A nanobody against a GrpB family protein

The target was a GrpB family protein from Shewanella sp. SR44-3, and the site posed a problem of mixed chemistry. Exposed aromatic and aliphatic side chains lay among acids and bases, so a binder had to cover greasy surface without stranding the charges beside it. All structures and binding effects described here were predicted by computation, and none was measured.

Target sequence: MIVEVVPYRLEWRKDFEIEKEVLIKYLGGHISEIHHIGSTSVIGLAAKPIIDIILEVPSLIKLDSELNVFQVLGYEAMGEFGIRGRRYYRKGGGNRTHQIHAFEVGDANIDRHIAFRDYLAAHPAVRLEYQDLKIQLAKECENDIDQYCTGKDSFVKHHEAKALQWVAKV

Starting nanobody: EVQLVESGGGLVQPGGSLRLSCTASGMIVRIDYLGWYRQAPGNQRELAATISKRGSTYYADSVKGRFTISRDKNTVYLQMNSLKPEDTAVYYCHLVRPRSLGDSREYWGQGTQVTVSS

Modelled complex:
């Protein structure tokens, strides 16, 4: 898998909106909400050019009946992929373009990812620190995605906790 | 380095059974998620079954009720019953050490051929 962190691209918001329209068209009966998450959803934040999408769904079991639809849309279904209560789908093979994370409505993972996105959007100093960390790790990891993720893990966990506390104060 | 060793493939008649196994070896790593994927000629690779560290399972509709995934430490098994010609594929063992979202280290086996023919 290629690990490349690039400067923020305005096209990422458009790429998300295009994919959202496709998902509604072919899977809309299963979808309560669609969210752009991850670093590509934060304006000004350098990121791997991979669009992360949360699908909120009423029933994962019903969504499982649509495997052929995901396949036609270019997604490979990966099951839970280590996160309980998730369906993970990915598009683009070794040149990953989109990742879908489906959760049932009310799953805490939904709130956590949204809070982190919003926290980075509201806190420029934290966003810059995260950006610098990711750029350094991408140079150092030699396309080892596990080394890249390991290097950012404590930063992400710390600020996800802060983000949840911050959202609760509103 | 983690290495996956697959076995148990072969030729079987429709209605027959096979038991696939896959053992993870190499550096001692906590194995969080294991699965079997399959790929028929000319088709996209598809998920057949997965099992988590805590034993939670997932099955594709095409195999549900016929296949059973289980694990014992670093070995994953796929018991395949009531086999059909449509089950003919190369079966790949897949091991995941998940991180955030989908940015995880993955290991794939070399594949084992399963052929179901009359």
């Amino acid at each position: 898998m290629i690990v490349e962190v690039v400067p923020y691209r305005l096209e990422w918001r458009k790429d998300f909106e295009i994919e959202k329209e496709v998902l509604i068209k072919y899977l809309g009966g299963h979808i309560s909400e669609i969210h752009h998450i991850g670093s590509t959803s934060v304006i000004g934040l350098a990121a791997k050019p991979i669009i992360d999408i949360i699908l909120e769904v009423p029933s994962l079991i019903k969504l499982d009946s649509e495997l052929n639809v995901f396949q036609v849309l270019g997604y490979e279904a990966m099951g839970e992929f280590g996160i309980r209560g998730r369906r993970y789908y990915r598009k683009g093979g070794g040149n990953r373009t989109h990742q879908i994370h489906a959760f049932e409505v009310g799953d805490a993972n939904i709130d956590r990812h949204i809070a982190f996105r919003d926290y980075l959007a509201a806190h420029p100093a934290v966003r810059l620190e995260y950006q610098d960390l990711k750029i350094q790790l991408a140079k150092e990891c030699e396309n080892d995605i596990d080394q890249y993720c390991t290097g950012k893990d404590s930063f992400v966990k710390h600020h996800e906790a802060k983000a949840l506390q911050w959202v609760a104060k509103v | 380095e983690v290495q996956l060793v697959e076995s148990g493939g072969g030729l079987v008649q429709p209605g027959g059974s096979l038991r696939l196994s896959c053992t993870a070896s190499g550096m001692i790593v906590r194995i969080d998620y294991l699965g079997w994927y399959r790929q028929a000629p000319g088709n996209q690779r598809e998920l057949a079954a997965t099992i988590s560290k805590r034993g939670s399972t997932y099955y594709a509709d095409s195999v549900k009720g016929r296949f059973t995934i289980s694990r014992d430490k670093n070995t994953v098994y796929l018991q395949m019953n009531s086999l059909k010609p449509e089950d003919t594929a190369v079966y790949y063992c897949h091991l995941v050490r998940p991180r955030s979202l989908g940015d995880s280290r993955e290991y794939w086996g070399q594949g084992t051929q399963v052929t179901v023919s009359s």

Residues are numbered sequentially along each chain, with no antibody numbering scheme. In the starting model, the nanobody's CDR3 loop made most of the contacts, gathering around the target's Phe81 and reaching the helix that carries Asp146.

The first mutant changed leucine 101 to glutamine and serine 104 to valine, both in CDR3, and computed binding went down sharply. The binder's Leu101 had rested against the target's Ile37, Asp52, His101 and His113, while Ser104 had touched Phe81. The mutant could not be placed with confidence, so it is only an inference that a polar amide suited the leucine's niche poorly.

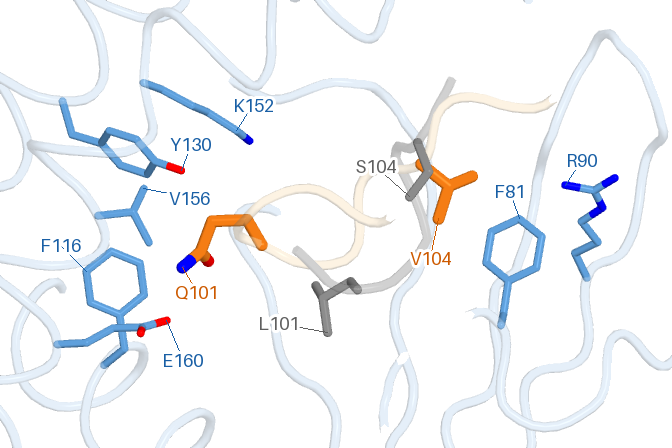
Leucine 101 to glutamine and serine 104 to valine, overlaid on the earlier pose near the target's Phe81 and Arg90, with old side chains gray, new ones orange and target residues blue. Each close-up shows one of several predicted models, with close polar atoms joined by dashes; a bond that most other predictions lack is treated as absent in the text.

With valine 96 to leucine and serine 104 to tyrosine, again in CDR3, predicted affinity rose greatly. Both positions still packed against the target's Phe81, but Tyr104 also lay against the target's Tyr88 and hydrogen-bonded to Tyr88, Arg90 and Arg96. A ring tipped with a hydroxyl plausibly suited this aromatic patch with its basic rim, although the leucine may have shared the credit. Both mutations were carried forward.

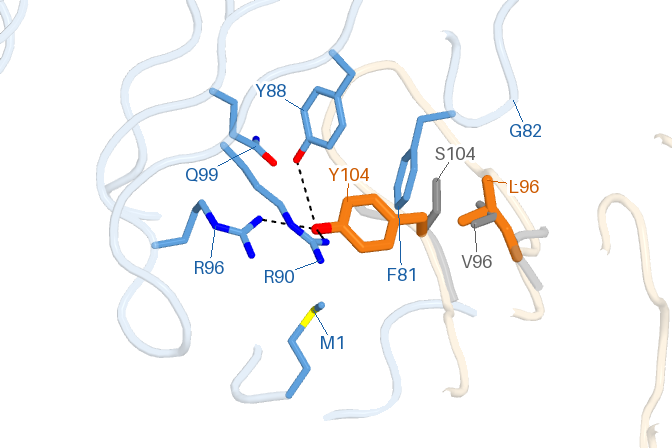
Valine 96 to leucine and serine 104 to tyrosine, with the target's Phe81, Tyr88, Arg90 and Arg96.

Serine 52 to asparagine in CDR2, together with glycine 102 to serine in CDR3, was superior by the score. The binder's residue 52 had no lasting contact in either form. Gly102 had only grazed the target's Asp52, Gln99 and His101, whereas the serine hydrogen-bonded to Asp52. Giving that carboxylate a partner was the likelier source of the gain, though it was not tested alone. This mutant, with both changes, became the best design so far.

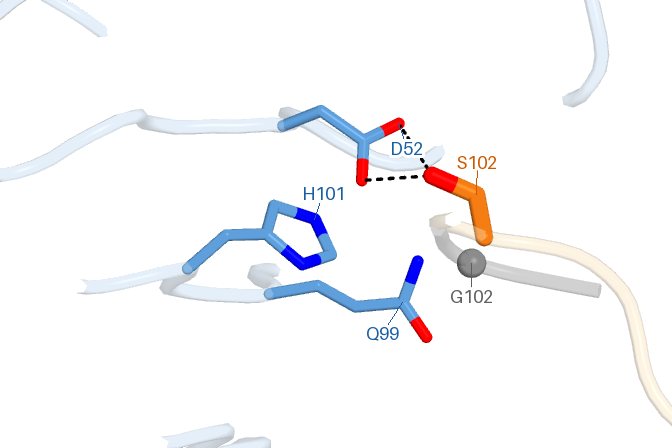
Glycine 102 to serine, with the target's Asp52, Gln99 and His101.

Changing leucine 96 to methionine and leucine 101 to tryptophan was expected to hurt. Methionine kept the contact with the target's Phe81. The binder's Leu101 had by now settled among the target's Ile83, His101, Phe103 and His113; tryptophan kept the histidines but traded the others for Ile37, Asp52 and Ile54. The hydrogen bond from the binder's Ser102 and the salt bridge from its Arg99 to the target's Asp153 both disappeared, suggesting that the bulky indole displaced the loop.

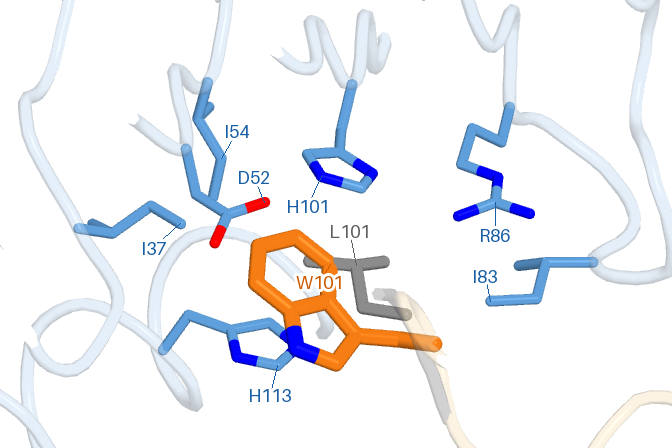
Leucine 101 to tryptophan, with the target's Ile37, Asp52, Ile54, Ile83, His101 and His113.

Next came tyrosine 104 to isoleucine and arginine 105 to valine in CDR3, and predicted affinity fell steeply. Isoleucine still touched the target's Phe81 and Tyr88 but could not replace the tyrosine's hydrogen bonds. Valine stayed against the target's Ile145 and Asp146, without the arginine's salt bridges to Asp144 and Asp146. Nonpolar contact alone was apparently a poor substitute.

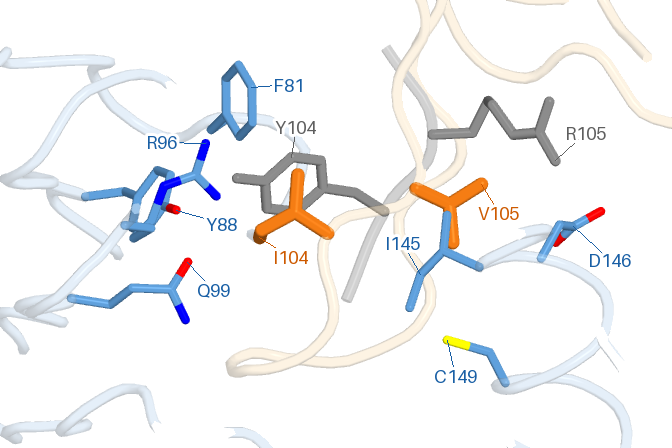
Tyrosine 104 to isoleucine and arginine 105 to valine, with the target's Phe81, Tyr88, Ile145 and Asp146.

Leucine 96 to methionine, paired with serine 102 to tyrosine, left computed binding essentially unchanged. Methionine again lay on the target's Phe81. Tyrosine gave up the serine's hydrogen bond to the target's Asp52 but packed against it and found new bonds to Gly38, Gln99 and His113, perhaps an even exchange. Neither mutation was kept. The result also hinted that tryptophan, more than methionine, had caused the earlier loss.

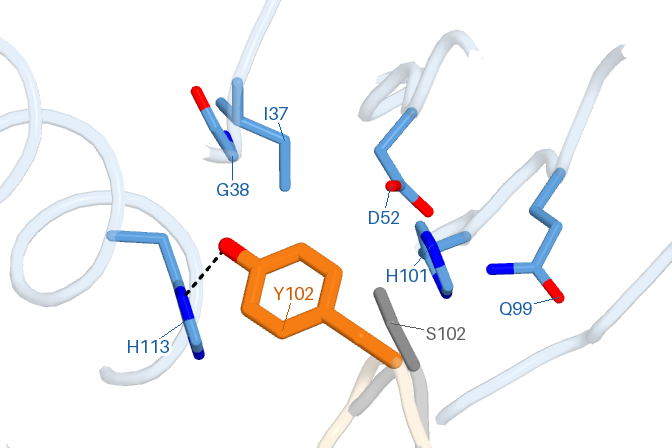
Serine 102 to tyrosine, with the target's Ile37, Gly38, Asp52, Gln99 and His113.

The CDR3 mutant with aspartate 103 to tyrosine and arginine 105 to leucine was inferior by the score. The binder's Asp103 had formed salt bridges with the target's Lys48 and Lys152. Tyrosine spread over Met1, Lys48, Ile145, Tyr148 and Cys149 but offered no charge, and leucine likewise kept Arg105's packing without its salt bridges. The added surface seemingly did not repay the lost ion pairs.

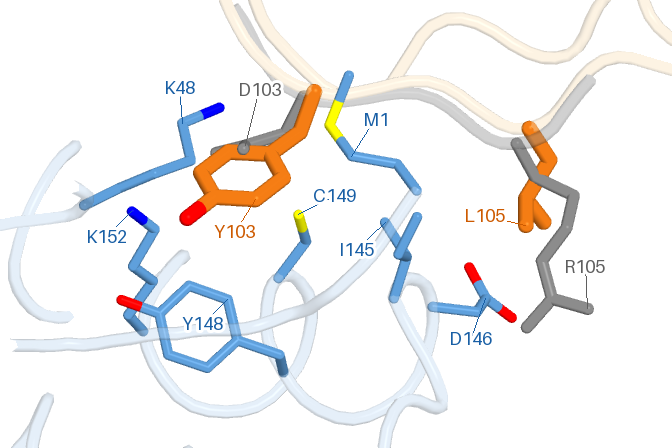
Aspartate 103 to tyrosine and arginine 105 to leucine, with the target's Lys48, Ile145, Asp146 and Lys152.

When leucine 96 and serine 102 were each changed to glycine, computed binding went down a long way. Gly96 scarcely reached the target's Phe81, and Gly102 lost the hydrogen bond to the target's Asp52. The glycines may also have loosened CDR3, making its bound shape more costly to adopt.

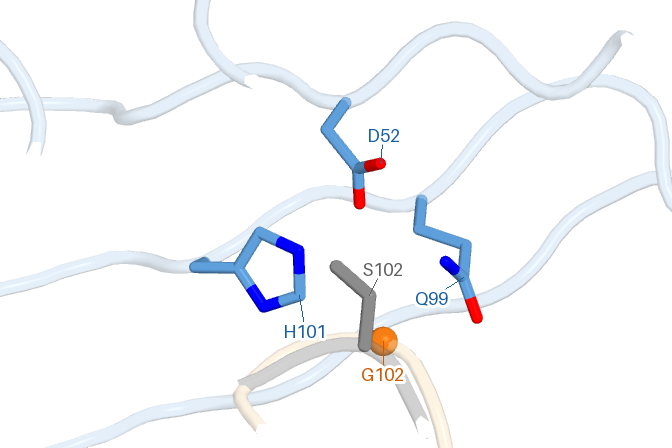
Serine 102 to glycine, with the target's Asp52, Gln99 and His101.

Proline 98 to valine and arginine 99 to tyrosine, in the middle of CDR3, lowered predicted affinity. Valine shifted the proline's contact from the target's Gly82 to Ile83. The binder's Arg99 had formed salt bridges with the target's Asp146 and Asp153 and a hydrogen bond to Thr150. Tyrosine retained a hydrogen bond to Asp146 and packing on Cys149, but a neutral ring was probably a weaker match for this acidic helix face.

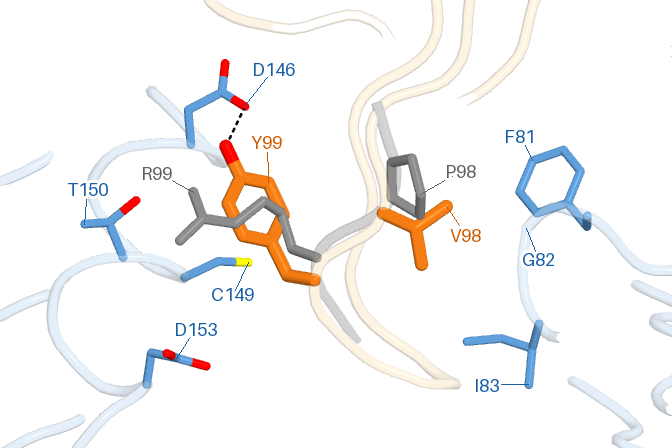
Proline 98 to valine and arginine 99 to tyrosine, with the target's Gly82, Ile83, Asp146, Thr150 and Asp153.

A mutant combining leucine 96 to valine with leucine 101 to aspartate was far inferior by the score. Valine still touched the target's Phe81. Aspartate kept the backbone hydrogen bond to the target's Arg86 and gained a salt bridge to Arg112 and a hydrogen bond to His113, but no longer packed on Ile83, His101 or Phe103. Stripping water from a carboxylate in this partly greasy niche may have cost more than the new bonds returned, and the shorter valine may have added to the loss.

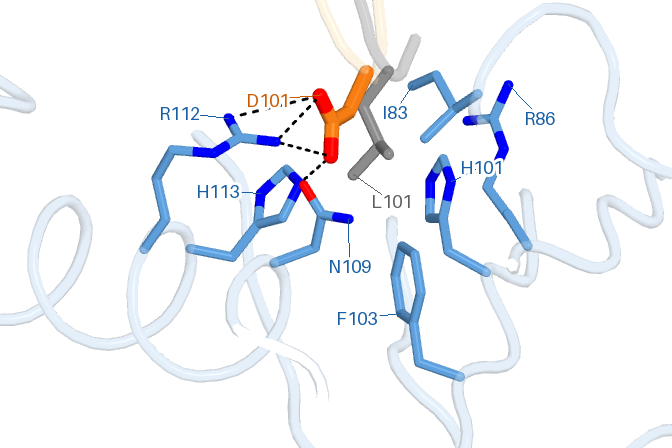
Leucine 101 to aspartate, with the target's Ile83, Arg86, Phe103, Arg112 and His113.

Tyrosine 58 to tryptophan in CDR2, made with tyrosine 104 to valine, was expected to hurt badly. The binder's Tyr58 had lain against the target's Glu80 and Arg87 and hydrogen-bonded to the latter. No reliable pose emerged to show the new contacts. Valine could not have made Tyr104's side-chain hydrogen bonds, so the tryptophan's own effect remained unknown.

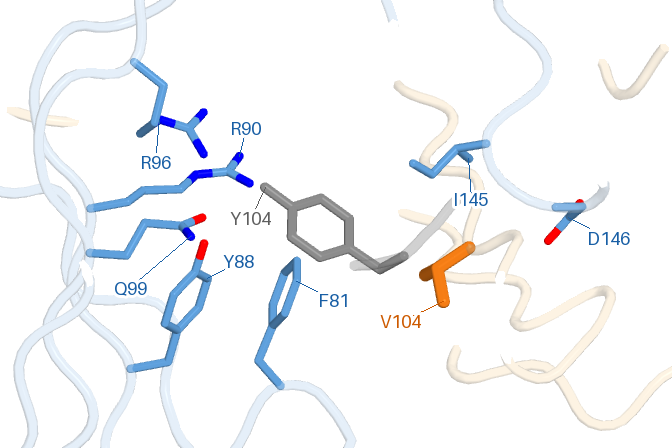
Tyrosine 104 to valine, overlaid on the earlier pose, with the target's Phe81, Tyr88, Arg90 and Arg96.

For proline 98 to serine with aspartate 103 to tyrosine, predicted affinity fell heavily. The mutations removed the ring that had rested on the target's Gly82 and the charge that had paired with Lys48 and Lys152. The modelled complex was too uncertain to interpret, but a floppier loop missing an electrostatic anchor would fit the result.

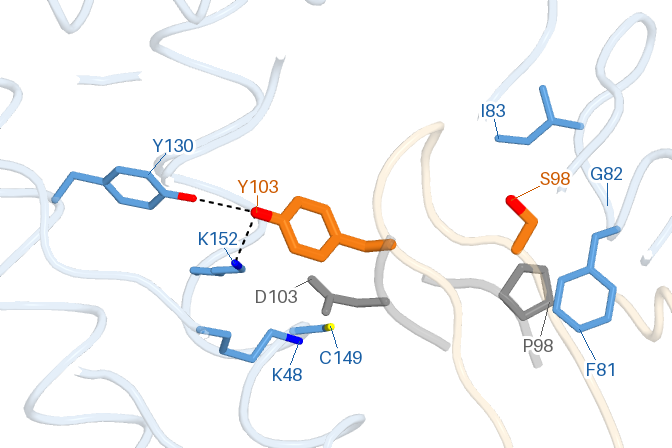
Proline 98 to serine and aspartate 103 to tyrosine, with the target's Lys48, Gly82 and Lys152.

Proline 98 to serine was then combined with arginine 99 to phenylalanine, and computed binding went down. Serine only brushed the target's Gly82 and Ile83. Phenylalanine packed against the target's Asp146 and Cys149 but made none of the arginine's polar bonds. As with tyrosine here, the helix seemed to prefer a cation, though the proline had been replaced both times.

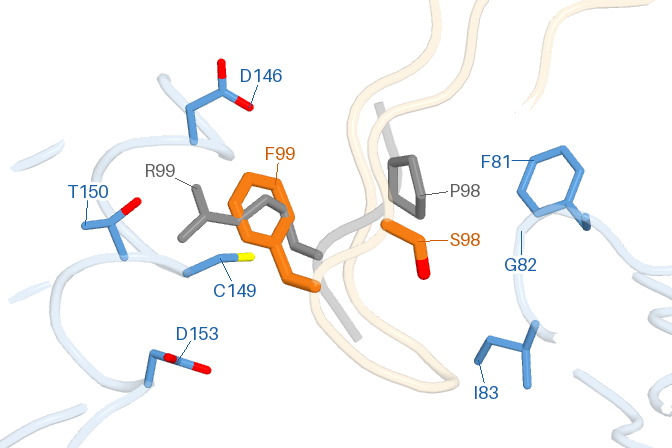
Proline 98 to serine and arginine 99 to phenylalanine, with the target's Gly82, Asp146, Cys149 and Asp153.

Leucine 96 to tyrosine with proline 98 to alanine was expected to hurt a great deal. The original residues had covered the target's Phe81 and Gly82, and the mutant had no dependable placement. Crowding by the tyrosine and loss of the proline's rigidity were both possible, but no contacts were available to distinguish them.

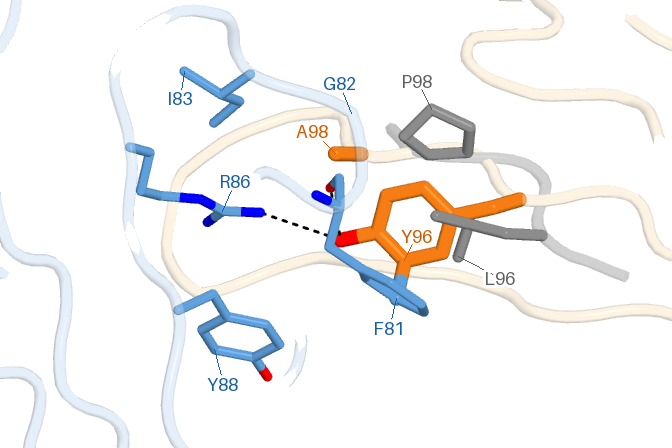
Leucine 96 to tyrosine and proline 98 to alanine, with the target's Phe81, Gly82 and Ile83.

After aspartate 103 to leucine and tyrosine 104 to isoleucine, predicted affinity fell markedly. Again the pose was uncertain. Neither aliphatic side chain could have supplied the former salt bridges to the target's lysines or the hydrogen bonds around its Tyr88, the likely reason for the loss.

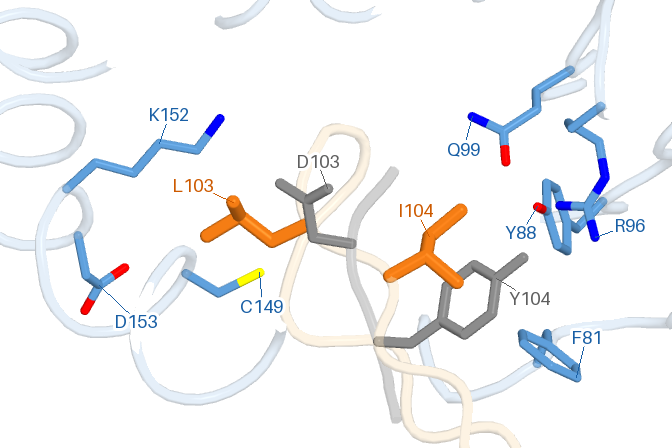
Aspartate 103 to leucine and tyrosine 104 to isoleucine, with the target's Phe81, Tyr88 and Lys152.

The best design overall was the third mutant, carrying Asn52, Leu96, Ser102 and Tyr104. It was far superior to the start by the score, and its interface was modelled with confidence.

Final nanobody: EVQLVESGGGLVQPGGSLRLSCTASGMIVRIDYLGWYRQAPGNQRELAATINKRGSTYYADSVKGRFTISRDKNTVYLQMNSLKPEDTAVYYCHLLRPRSLSDYREYWGQGTQVTVSS

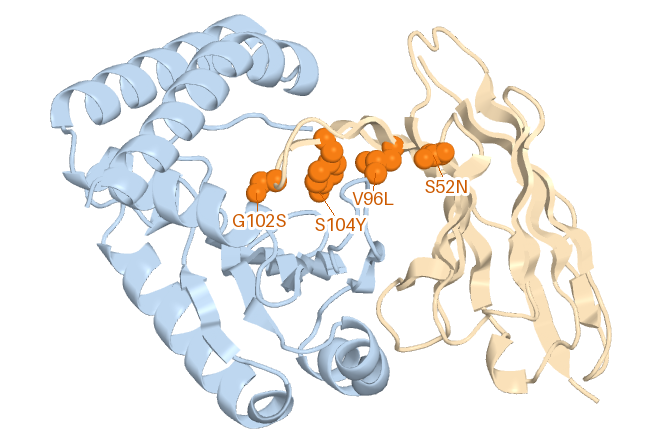
The whole final complex, with the target pale blue, the binder pale orange and side chains that differ from the start as orange spheres.

For this target, the predictions favored a CDR3 that matched each patch in kind. That meant tyrosine at binder position 104, against the target's Phe81, Tyr88 and neighboring arginines; a medium-sized nonpolar residue at 96; proline at 98; and leucine at 101, between the target's Ile83 and histidines. Position 102 suited a hydroxyl-bearing residue, with serine and tyrosine both accommodated. The binder's Arg99 and Arg105 answered the target's aspartates, and its Asp103 answered the lysines. Outside CDR3, the binder's Tyr58 met the target's Arg87, and largely untested framework contacts lined the strand from Glu76 to Met78.

Because mutations came in pairs, these preferences remain inferences. The predictions argued against trading those charges for neutral bulk, putting branched aliphatic residues at 104, making 101 polar or much larger, and removing the side chain at 96 or the proline at 98.